The target is a DUF559 domain-containing protein from unclassified Collinsella, possibly just one domain of it: MRYGNRFIAVSQLVPLGAASPFEVEAYLLLALPRSLGGEGFCGIELNVEVMLSTSARAIVGKSRVYIDLLLFSPDGRRQVAIECQGKASHGRAGDGLRDADRMTALQAMGYDVILLTHRQISDEDRFRAIVKAVCRMLDAEYRDKSSDEQRAETLLRSELFVDWTKLGVIDGKMPVRHKTARSWTAAVLSE

The starting binder is a nanobody (VHH): QVQLQESGGGLVQAGDSLRLSCTTSGSIDSINRIGWFRQAPGEEREFGASITRNGIPFYADSVKGRFTISRDNAKNTVYLQMNSLKAEDTAVYYCAAIRNGPSFGEEAIDYWGQGTQVTVSS

Folding the sequences together gives this model.
Amino acid sequence: MRYGNRFIAVSQLVPLGAASPFEVEAYLLLALPRSLGGEGFCGIELNVEVMLSTSARAIVGKSRVYIDLLLFSPDGRRQVAIECQGKASHGRAGDGLRDADRMTALQAMGYDVILLTHRQISDEDRFRAIVKAVCRMLDAEYRDKSSDEQRAETLLRSELFVDWTKLGVIDGKMPVRHKTARSWTAAVLSE
Amino acid sequence: QVQLQESGGGLVQAGDSLRLSCTTSGSIDSINRIGWFRQAPGEEREFGASITRNGIPFYADSVKGRFTISRDNAKNTVYLQMNSLKAEDTAVYYCAAIRNGPSFGEEAIDYWGQGTQVTVSS
Repeated sequence: MRYGNRFIAVSQLVPLGAASPFEVEAYLLLALPRSLGGEGFCGIELNVEVMLSTSARAIVGKSRVYIDLLLFSPDGRRQVAIECQGKASHGRAGDGLRDADRMTALQAMGYDVILLTHRQISDEDRFRAIVKAVCRMLDAEYRDKSSDEQRAETLLRSELFVDWTKLGVIDGKMPVRHKTARSWTAAVLSE
Repeated sequence: QVQLQESGGGLVQAGDSLRLSCTTSGSIDSINRIGWFRQAPGEEREFGASITRNGIPFYADSVKGRFTISRDNAKNTVYLQMNSLKAEDTAVYYCAAIRNGPSFGEEAIDYWGQGTQVTVSS
């Protein structure tokens, strides 16, 4: 299966809201067409600002929070907030507590919230279960992937899930430029 | 406290176009989602279209492809361009907005306009 110039063009459409490699991986796996290895969800917004109600502000001590990925049903009547647990939360309790407060605040606002962990996204079976849960929350039917679609997903995943420590990430920071994204695309698009 | 003011309703012929406006009394940026419901004679009020603060539009199946919702943040205004109007589009059109939260169902609406009549004659 070839991922020629079409995959490069599609991967370059990741909105400027993505703040981390994890958010980019999640976006691509959810938004890309099934023929390219994704799930084909439409209308995903990144880094969505939410003004909090008075009661939700009491939970987090802030006037607003940002949703990492917000998915909409086609008619816009249903939404699912996906919160990506970042790599920085490993071994840092302060960020973990703040993540729980963000989830509780969003739930108090009436959002359906899924906390997406690295373990869940990196395992095809676990991610499939998350996608099925998203479909249920959006009142949408999950269709099983064909063999071609499964192969496309496996190939996409082989490009997305790289060891960031081996890609020149120092002190837990992203590389200065996004050569990693270009690298992923070039490797996937090899003929 | 946000007030919504509709304009642009009227009597038109089937096949015509009409543009509705909804102006907010404050910055539209403070509104999470704004749009239009409509109520035909003898029927319940139903969703027509909406647009998120970030500009993502949603439409009821009955108007998709014929209606276009848009927003002009500098004018604190949302527009509903209605093309290829049909007799069944005859209704009172209400601007509706939520300040925050995910639901845009009728019961979740924080602010309603007064409504503007659209009548499509055949």

The site spans target strand residues including Gly43, Glu45, Glu49, Phe72 and Gln79, the Pro74–Gly76 loop, and helical Met109 with neighboring Gly110 and Tyr111. Numbering is sequential along each chain, not an antibody scheme. All structures and outcomes here are computed, not measured. Each design modifies the baseline, the best binder so far.

## Design 1: N54R

The binder's CDR2 residue Asn54 only grazes target Glu45 and Val48. What does N54R do?

It is predicted to strengthen binding and becomes the baseline. Arginine lies against Glu45 and hydrogen-bonds to the target backbone at Leu46 and Asn47, probably thanks to its longer reach.

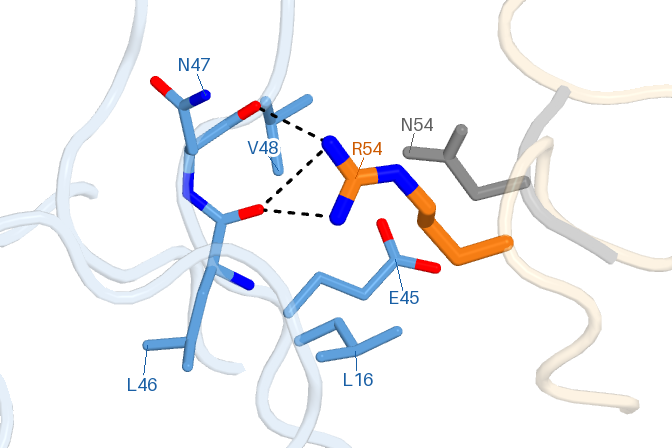
N54R near target Glu45, Leu46 and Asn47, with the old side chain gray, the new one orange and target residues blue. These views use one predicted model apiece and draw its polar contacts as dashes; some don't hold up in repeat predictions, and the text doesn't count them.

## Design 2: N100R

In CDR3, Asn100 hydrogen-bonds to the backbone of target Met51 and rests on Met109. How does N100R compare?

The predicted effect is neutral, so the baseline stays. Arginine keeps both contacts and adds a backbone hydrogen bond to target Leu52, with no clear net benefit.

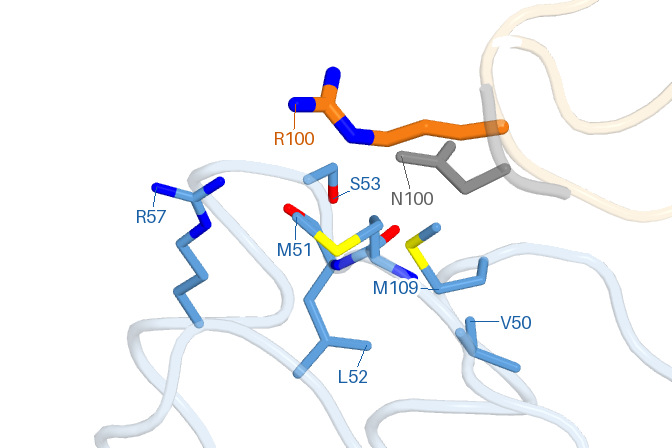
N100R near target Met51, Leu52 and Met109.

## Design 3: P102G

CDR3's Pro102 sits against target Gly110 and Tyr111, its backbone hydrogen-bonded to Gln79. What follows from P102G?

The calculation strongly disfavors it and finds no reliable binding arrangement. Glycine removes the ring, probably costing both packing and loop rigidity.

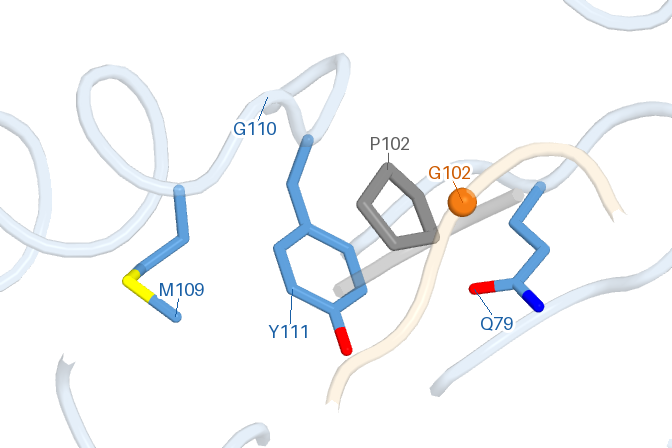
P102G near target Gln79, Gly110 and Tyr111.

## Design 4: R53K

Arg53 in CDR2 forms a salt bridge with target Glu49. Does R53K make a difference?

Predicted binding is essentially unchanged, and the baseline stands. Lysine makes no lasting target contact, suggesting that this salt bridge contributes little.

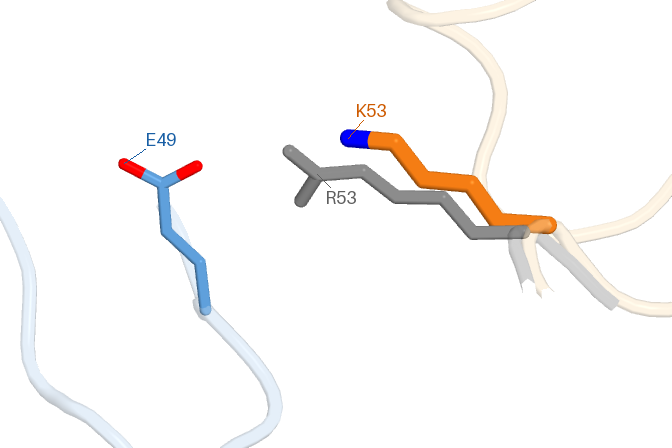
R53K near target Glu49.

## Design 5: G101W

The backbone of CDR3's Gly101 hydrogen-bonds to target Tyr111. What happens with G101W?

This change is expected to hurt. Tryptophan reaches target Met109, but the Tyr111 bond disappears, as do the binder's Arg53 salt bridge and Arg54's bond to target Asn47. The bulky ring may shift the binder.

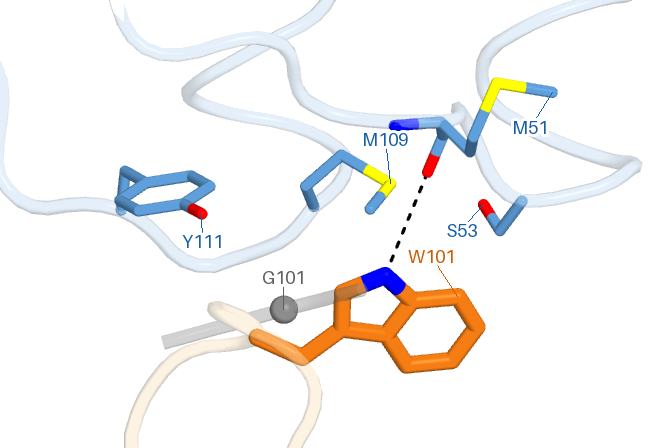
G101W near target Met109 and Tyr111.

## Design 6: R54Y

Binder Arg54 contacts target Glu45 and the backbone of Leu46 and Asn47. What about R54Y?

The calculation has no real preference, so arginine remains. Tyrosine lies against target Glu45 and Val48 and hydrogen-bonds to the Glu49 backbone. Reach and hydrogen bonding seem to matter more here than charge.

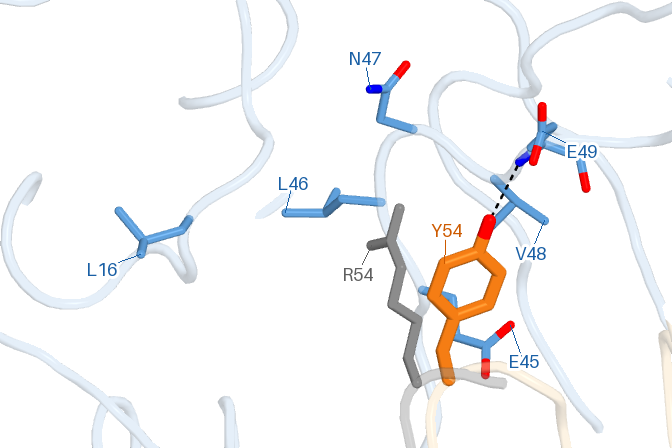
R54Y beside target Glu45 through Glu49.

## Design 7: F58L

CDR2's Phe58 nestles against target Phe72, Pro74, Asp75 and Gly76. How does F58L fare?

The predicted effect is strongly negative, and the binder cannot be placed with confidence. Leucine is hydrophobic too, but probably cannot replace the ring's broad, flat face.

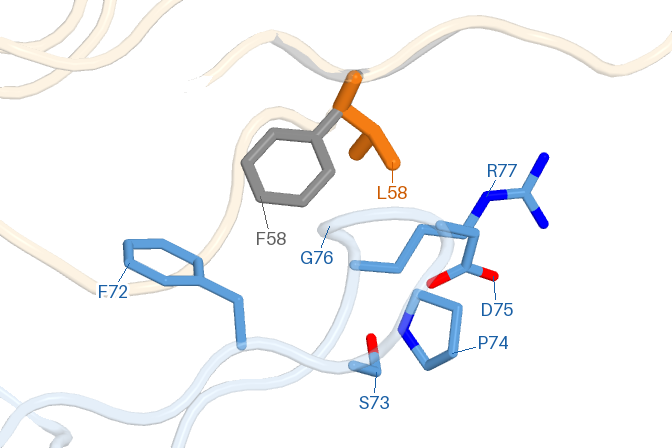
F58L laid onto the earlier design's pose, near target Phe72 through Gly76.

## Design 8: I56L

Ile56 in CDR2 touches target Gly43 and Glu45. What does its isomer do in I56L?

The change is predicted to stabilize the complex and joins R54 in the baseline. Leucine keeps both contacts and adds target Phe72. Branching farther from the backbone likely puts its methyl groups within reach of that ring.

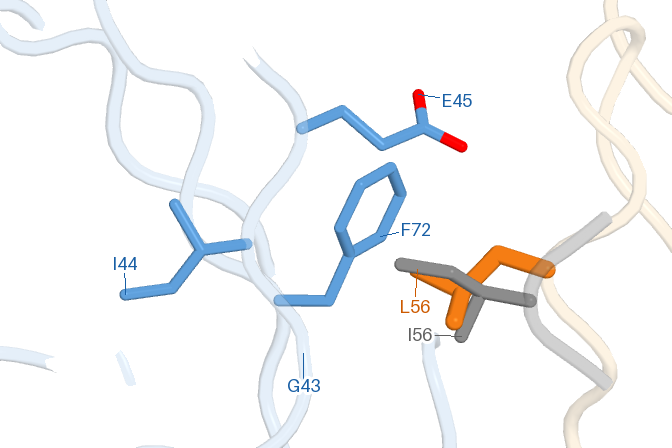
I56L near target Gly43, Glu45 and Phe72.

## Design 9: P102F

Binder Pro102 fits against target Gln79, Gly110 and Tyr111. What is the effect of P102F?

It is predicted to weaken binding greatly. Phenylalanine retains the backbone bond to Gln79 but packs only against Tyr111. Proline's compact shape and backbone constraint may both be missed.

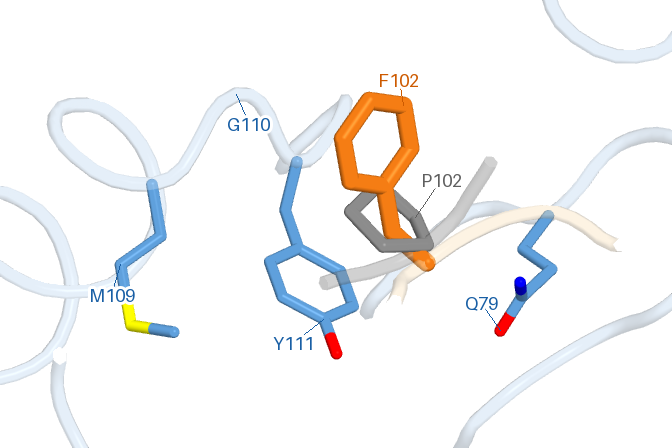
P102F near target Gln79, Gly110 and Tyr111.

## Design 10: F58L

With Leu56 in the binder, Phe58 touches target Phe72, Asp75 and Gly76. How does F58L fare in this setting?

The calculation disfavors it again, though less severely. Leucine contacts Phe72 and Gly76 but misses Asp75, consistent with covering less of the loop.

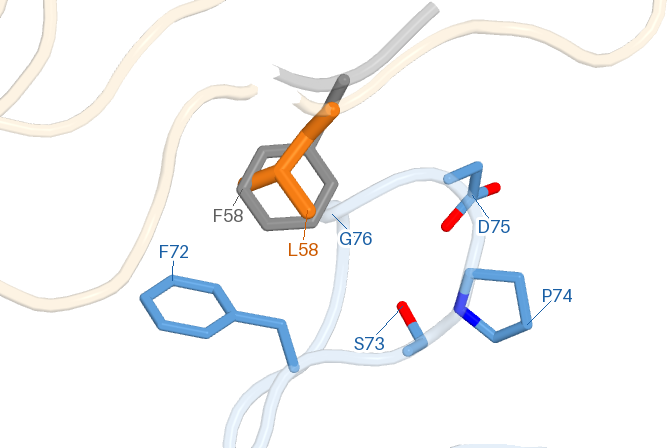
F58L near target Phe72, Asp75 and Gly76.

## Design 11: T52K and P102D

CDR2's Thr52 hydrogen-bonds to target Glu45 and touches Phe72, while binder Pro102 meets Gln79, Gly110 and Tyr111. What do T52K and P102D do together?

They are predicted to destabilize the complex severely, leaving no trustworthy model of it. Both put charge into packed positions, which may be costly, but their effects cannot be separated.

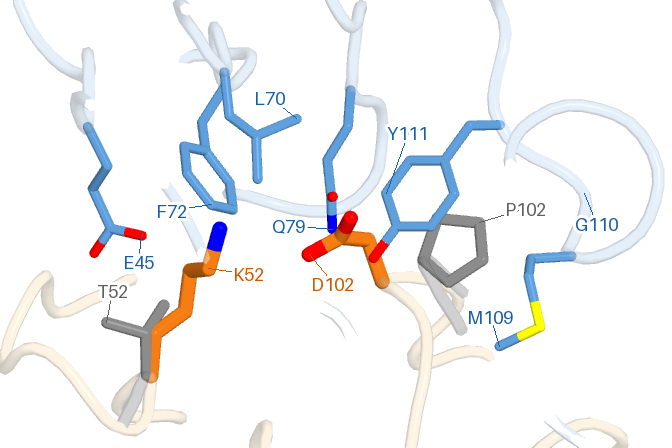
T52K and P102D laid onto the earlier design's pose, near target Glu45, Phe72, Gln79 and Tyr111.

## Design 12: T52Y

Binder Thr52 combines its hydrogen bond to target Glu45 with packing against Glu45 and Phe72. What does T52Y bring?

The predicted effect is negative. Tyrosine keeps the packing but loses the bond. Binder Arg53 trades its salt bridge to target Glu49 for a backbone bond, and Arg54 gains a Glu45 salt bridge and contact with Val48. These shifts apparently do not make up for threonine's small, well-placed hydroxyl.

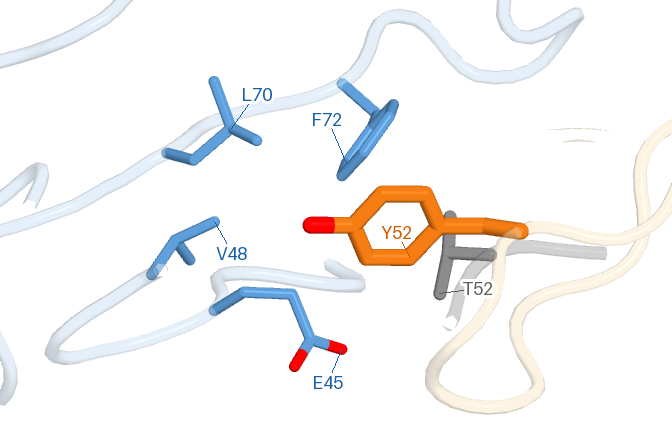
T52Y near target Glu45, Val48 and Phe72.

## Design 13: R54F and F58P

Binder Arg54 lies along target Glu45 to Asn47, and Phe58 against Phe72, Asp75 and Gly76. What comes of R54F with F58P?

The pair is expected to hurt badly, and no dependable complex emerges. Position 54 loses side-chain hydrogen bonding and position 58 its aromatic ring; either could contribute.

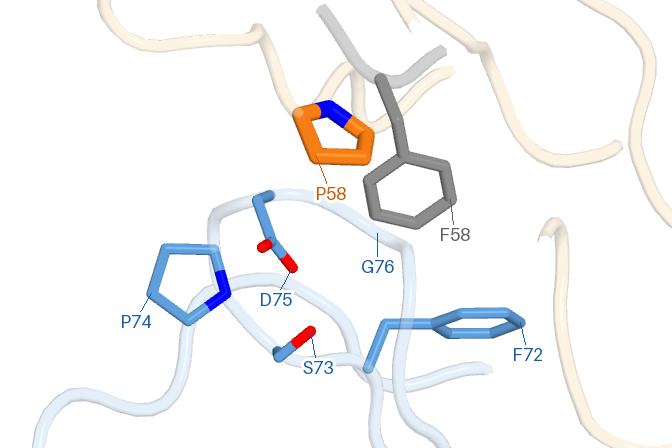
F58P near target Phe72 through Gly76.

## Design 14: Y59K and P102F

CDR2's Tyr59 just brushes target Asp75, while binder Pro102 contacts Gln79, Gly110 and Tyr111. How do Y59K and P102F combine?

The calculation strongly disfavors them. Lysine remains peripheral, while phenylalanine keeps the Gln79 bond and touches target Val48, Leu70, Phe72, Gln79 and Tyr111. These contacts do not explain the result, although P102F alone had a similar predicted cost.

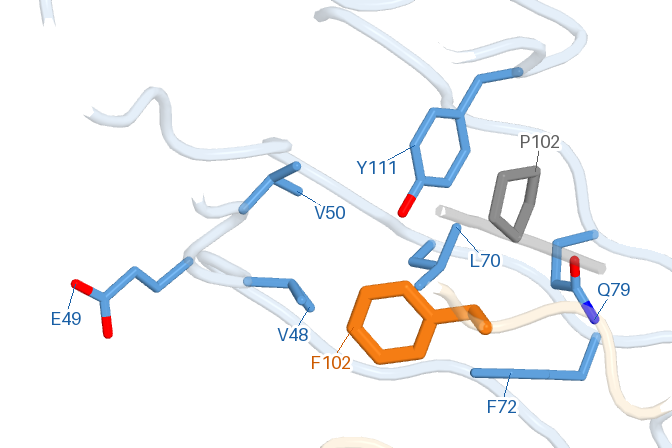
P102F near target Val48, Leu70, Phe72, Gln79 and Tyr111.

## Design 15: L56V

Binder Leu56 spans target Gly43, Glu45 and Phe72. What does L56V do?

Binding is predicted to weaken sharply. Valine touches only Glu45, apparently too short to reach the other two.

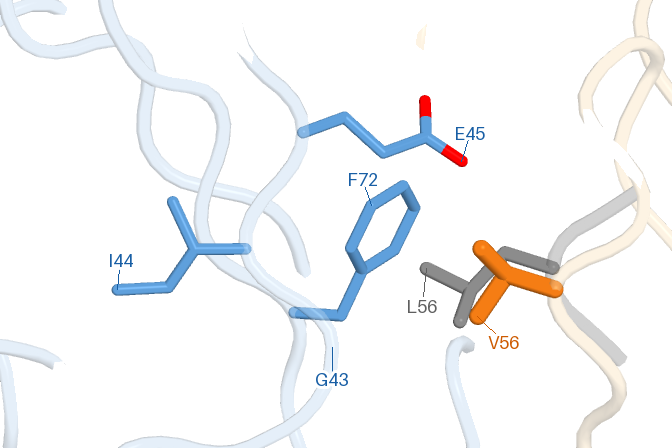
L56V near target Gly43, Glu45 and Phe72.

## Design 16: F58I

Binder Phe58 covers target Phe72, Asp75 and Gly76. How does F58I compare?

A large negative effect is predicted. Like leucine, isoleucine keeps Phe72 and Gly76 but loses Asp75, again suggesting that a branched chain fits this surface less well than a flat ring.

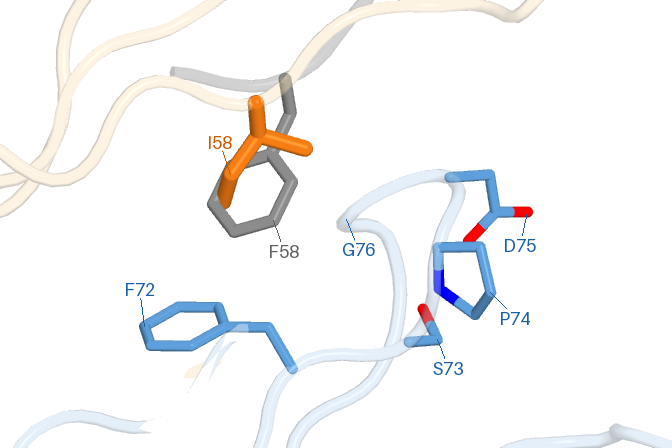
F58I near target Phe72, Asp75 and Gly76.

## Design 17: R33L and F58R

CDR1's Arg33 touches target Gly76 and hydrogen-bonds to its backbone, and binder Phe58 contacts Phe72, Asp75 and Gly76. What results from R33L with F58R?

Together they are predicted to destabilize the complex greatly, and its arrangement becomes uncertain. Both changes may loosen the hold on the same target loop, but neither can be singled out.

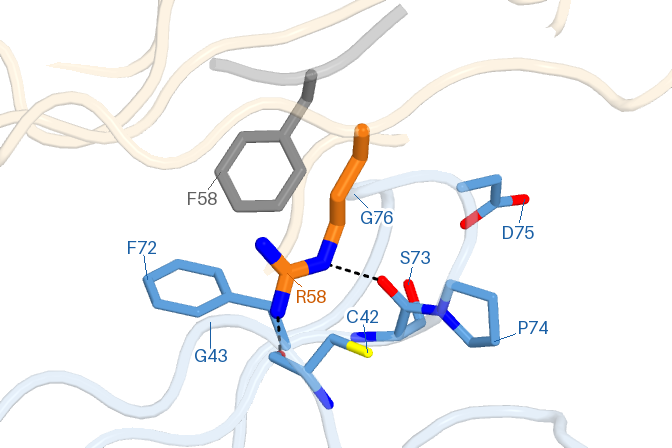
F58R near target Phe72 through Gly76.

## Design 18: N100R and S103N

In this baseline, binder Asn100 rests on target Met109, and its CDR3 neighbor Ser103 has no consistent target contact. What do N100R and S103N do together?

They are expected to help, and both are kept. Arginine retains Met109 and hydrogen-bonds to the backbone of target Met51, despite approaching the like-charged Arg57. Asn103 makes no persistent contact. N100R alone was neutral on an earlier baseline and S103N is not tested alone, so the source of the gain is unresolved.

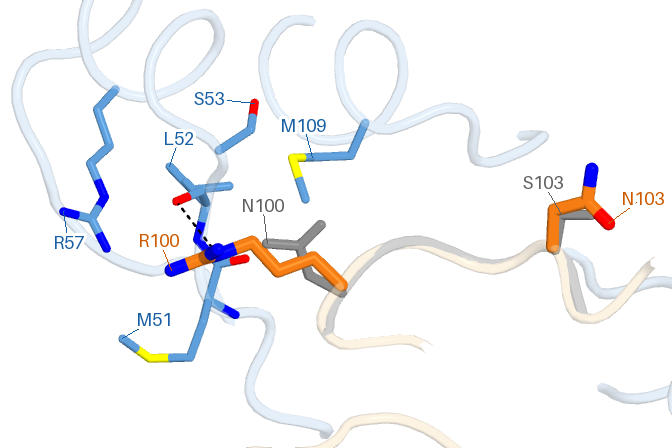
N100R and S103N with target Met51, Arg57 and Met109.

## What this target wants

The best design carries N54R, I56L, N100R and S103N, and the calculation favors it greatly over the start, with a confidently modelled interface: QVQLQESGGGLVQAGDSLRLSCTTSGSIDSINRIGWFRQAPGEEREFGASITRRGLPFYADSVKGRFTISRDNAKNTVYLQMNSLKAEDTAVYYCAAIRRGPNFGEEAIDYWGQGTQVTVSS

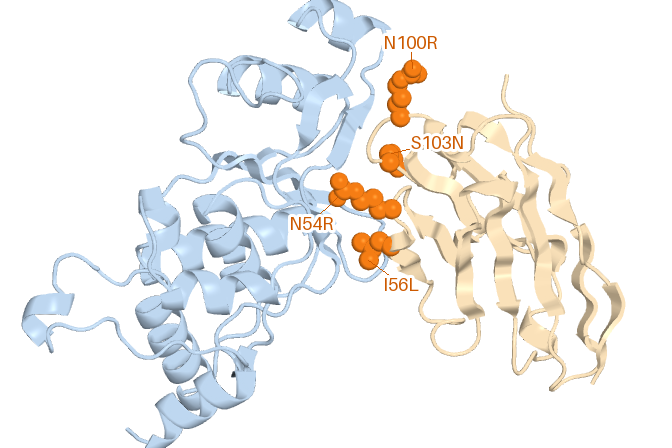
The final complex, with the target pale blue, the binder pale orange and side chains that differ from the start as orange spheres.

The predictions favor a close-fitting CDR2 around target Glu45 and Phe72: a small hydrogen-bonding threonine at binder position 52, leucine at 56 and aromatic phenylalanine at 58. Position 54 suits a long side chain that can hydrogen-bond to the target backbone, either arginine or tyrosine. The salt bridge from binder Arg53 appears dispensable, while Arg33's bond to target Gly76 is retained but never tested alone.

In CDR3, the predictions favor Gly101 and Pro102 beside target Gln79, Gly110 and Tyr111, along with the Arg100 and Asn103 pair. They argue against bulky rings at binder positions 52 and 101, shortening 56, putting aliphatic side chains at 58, and replacing the proline at 102, even when a replacement touches more of the target.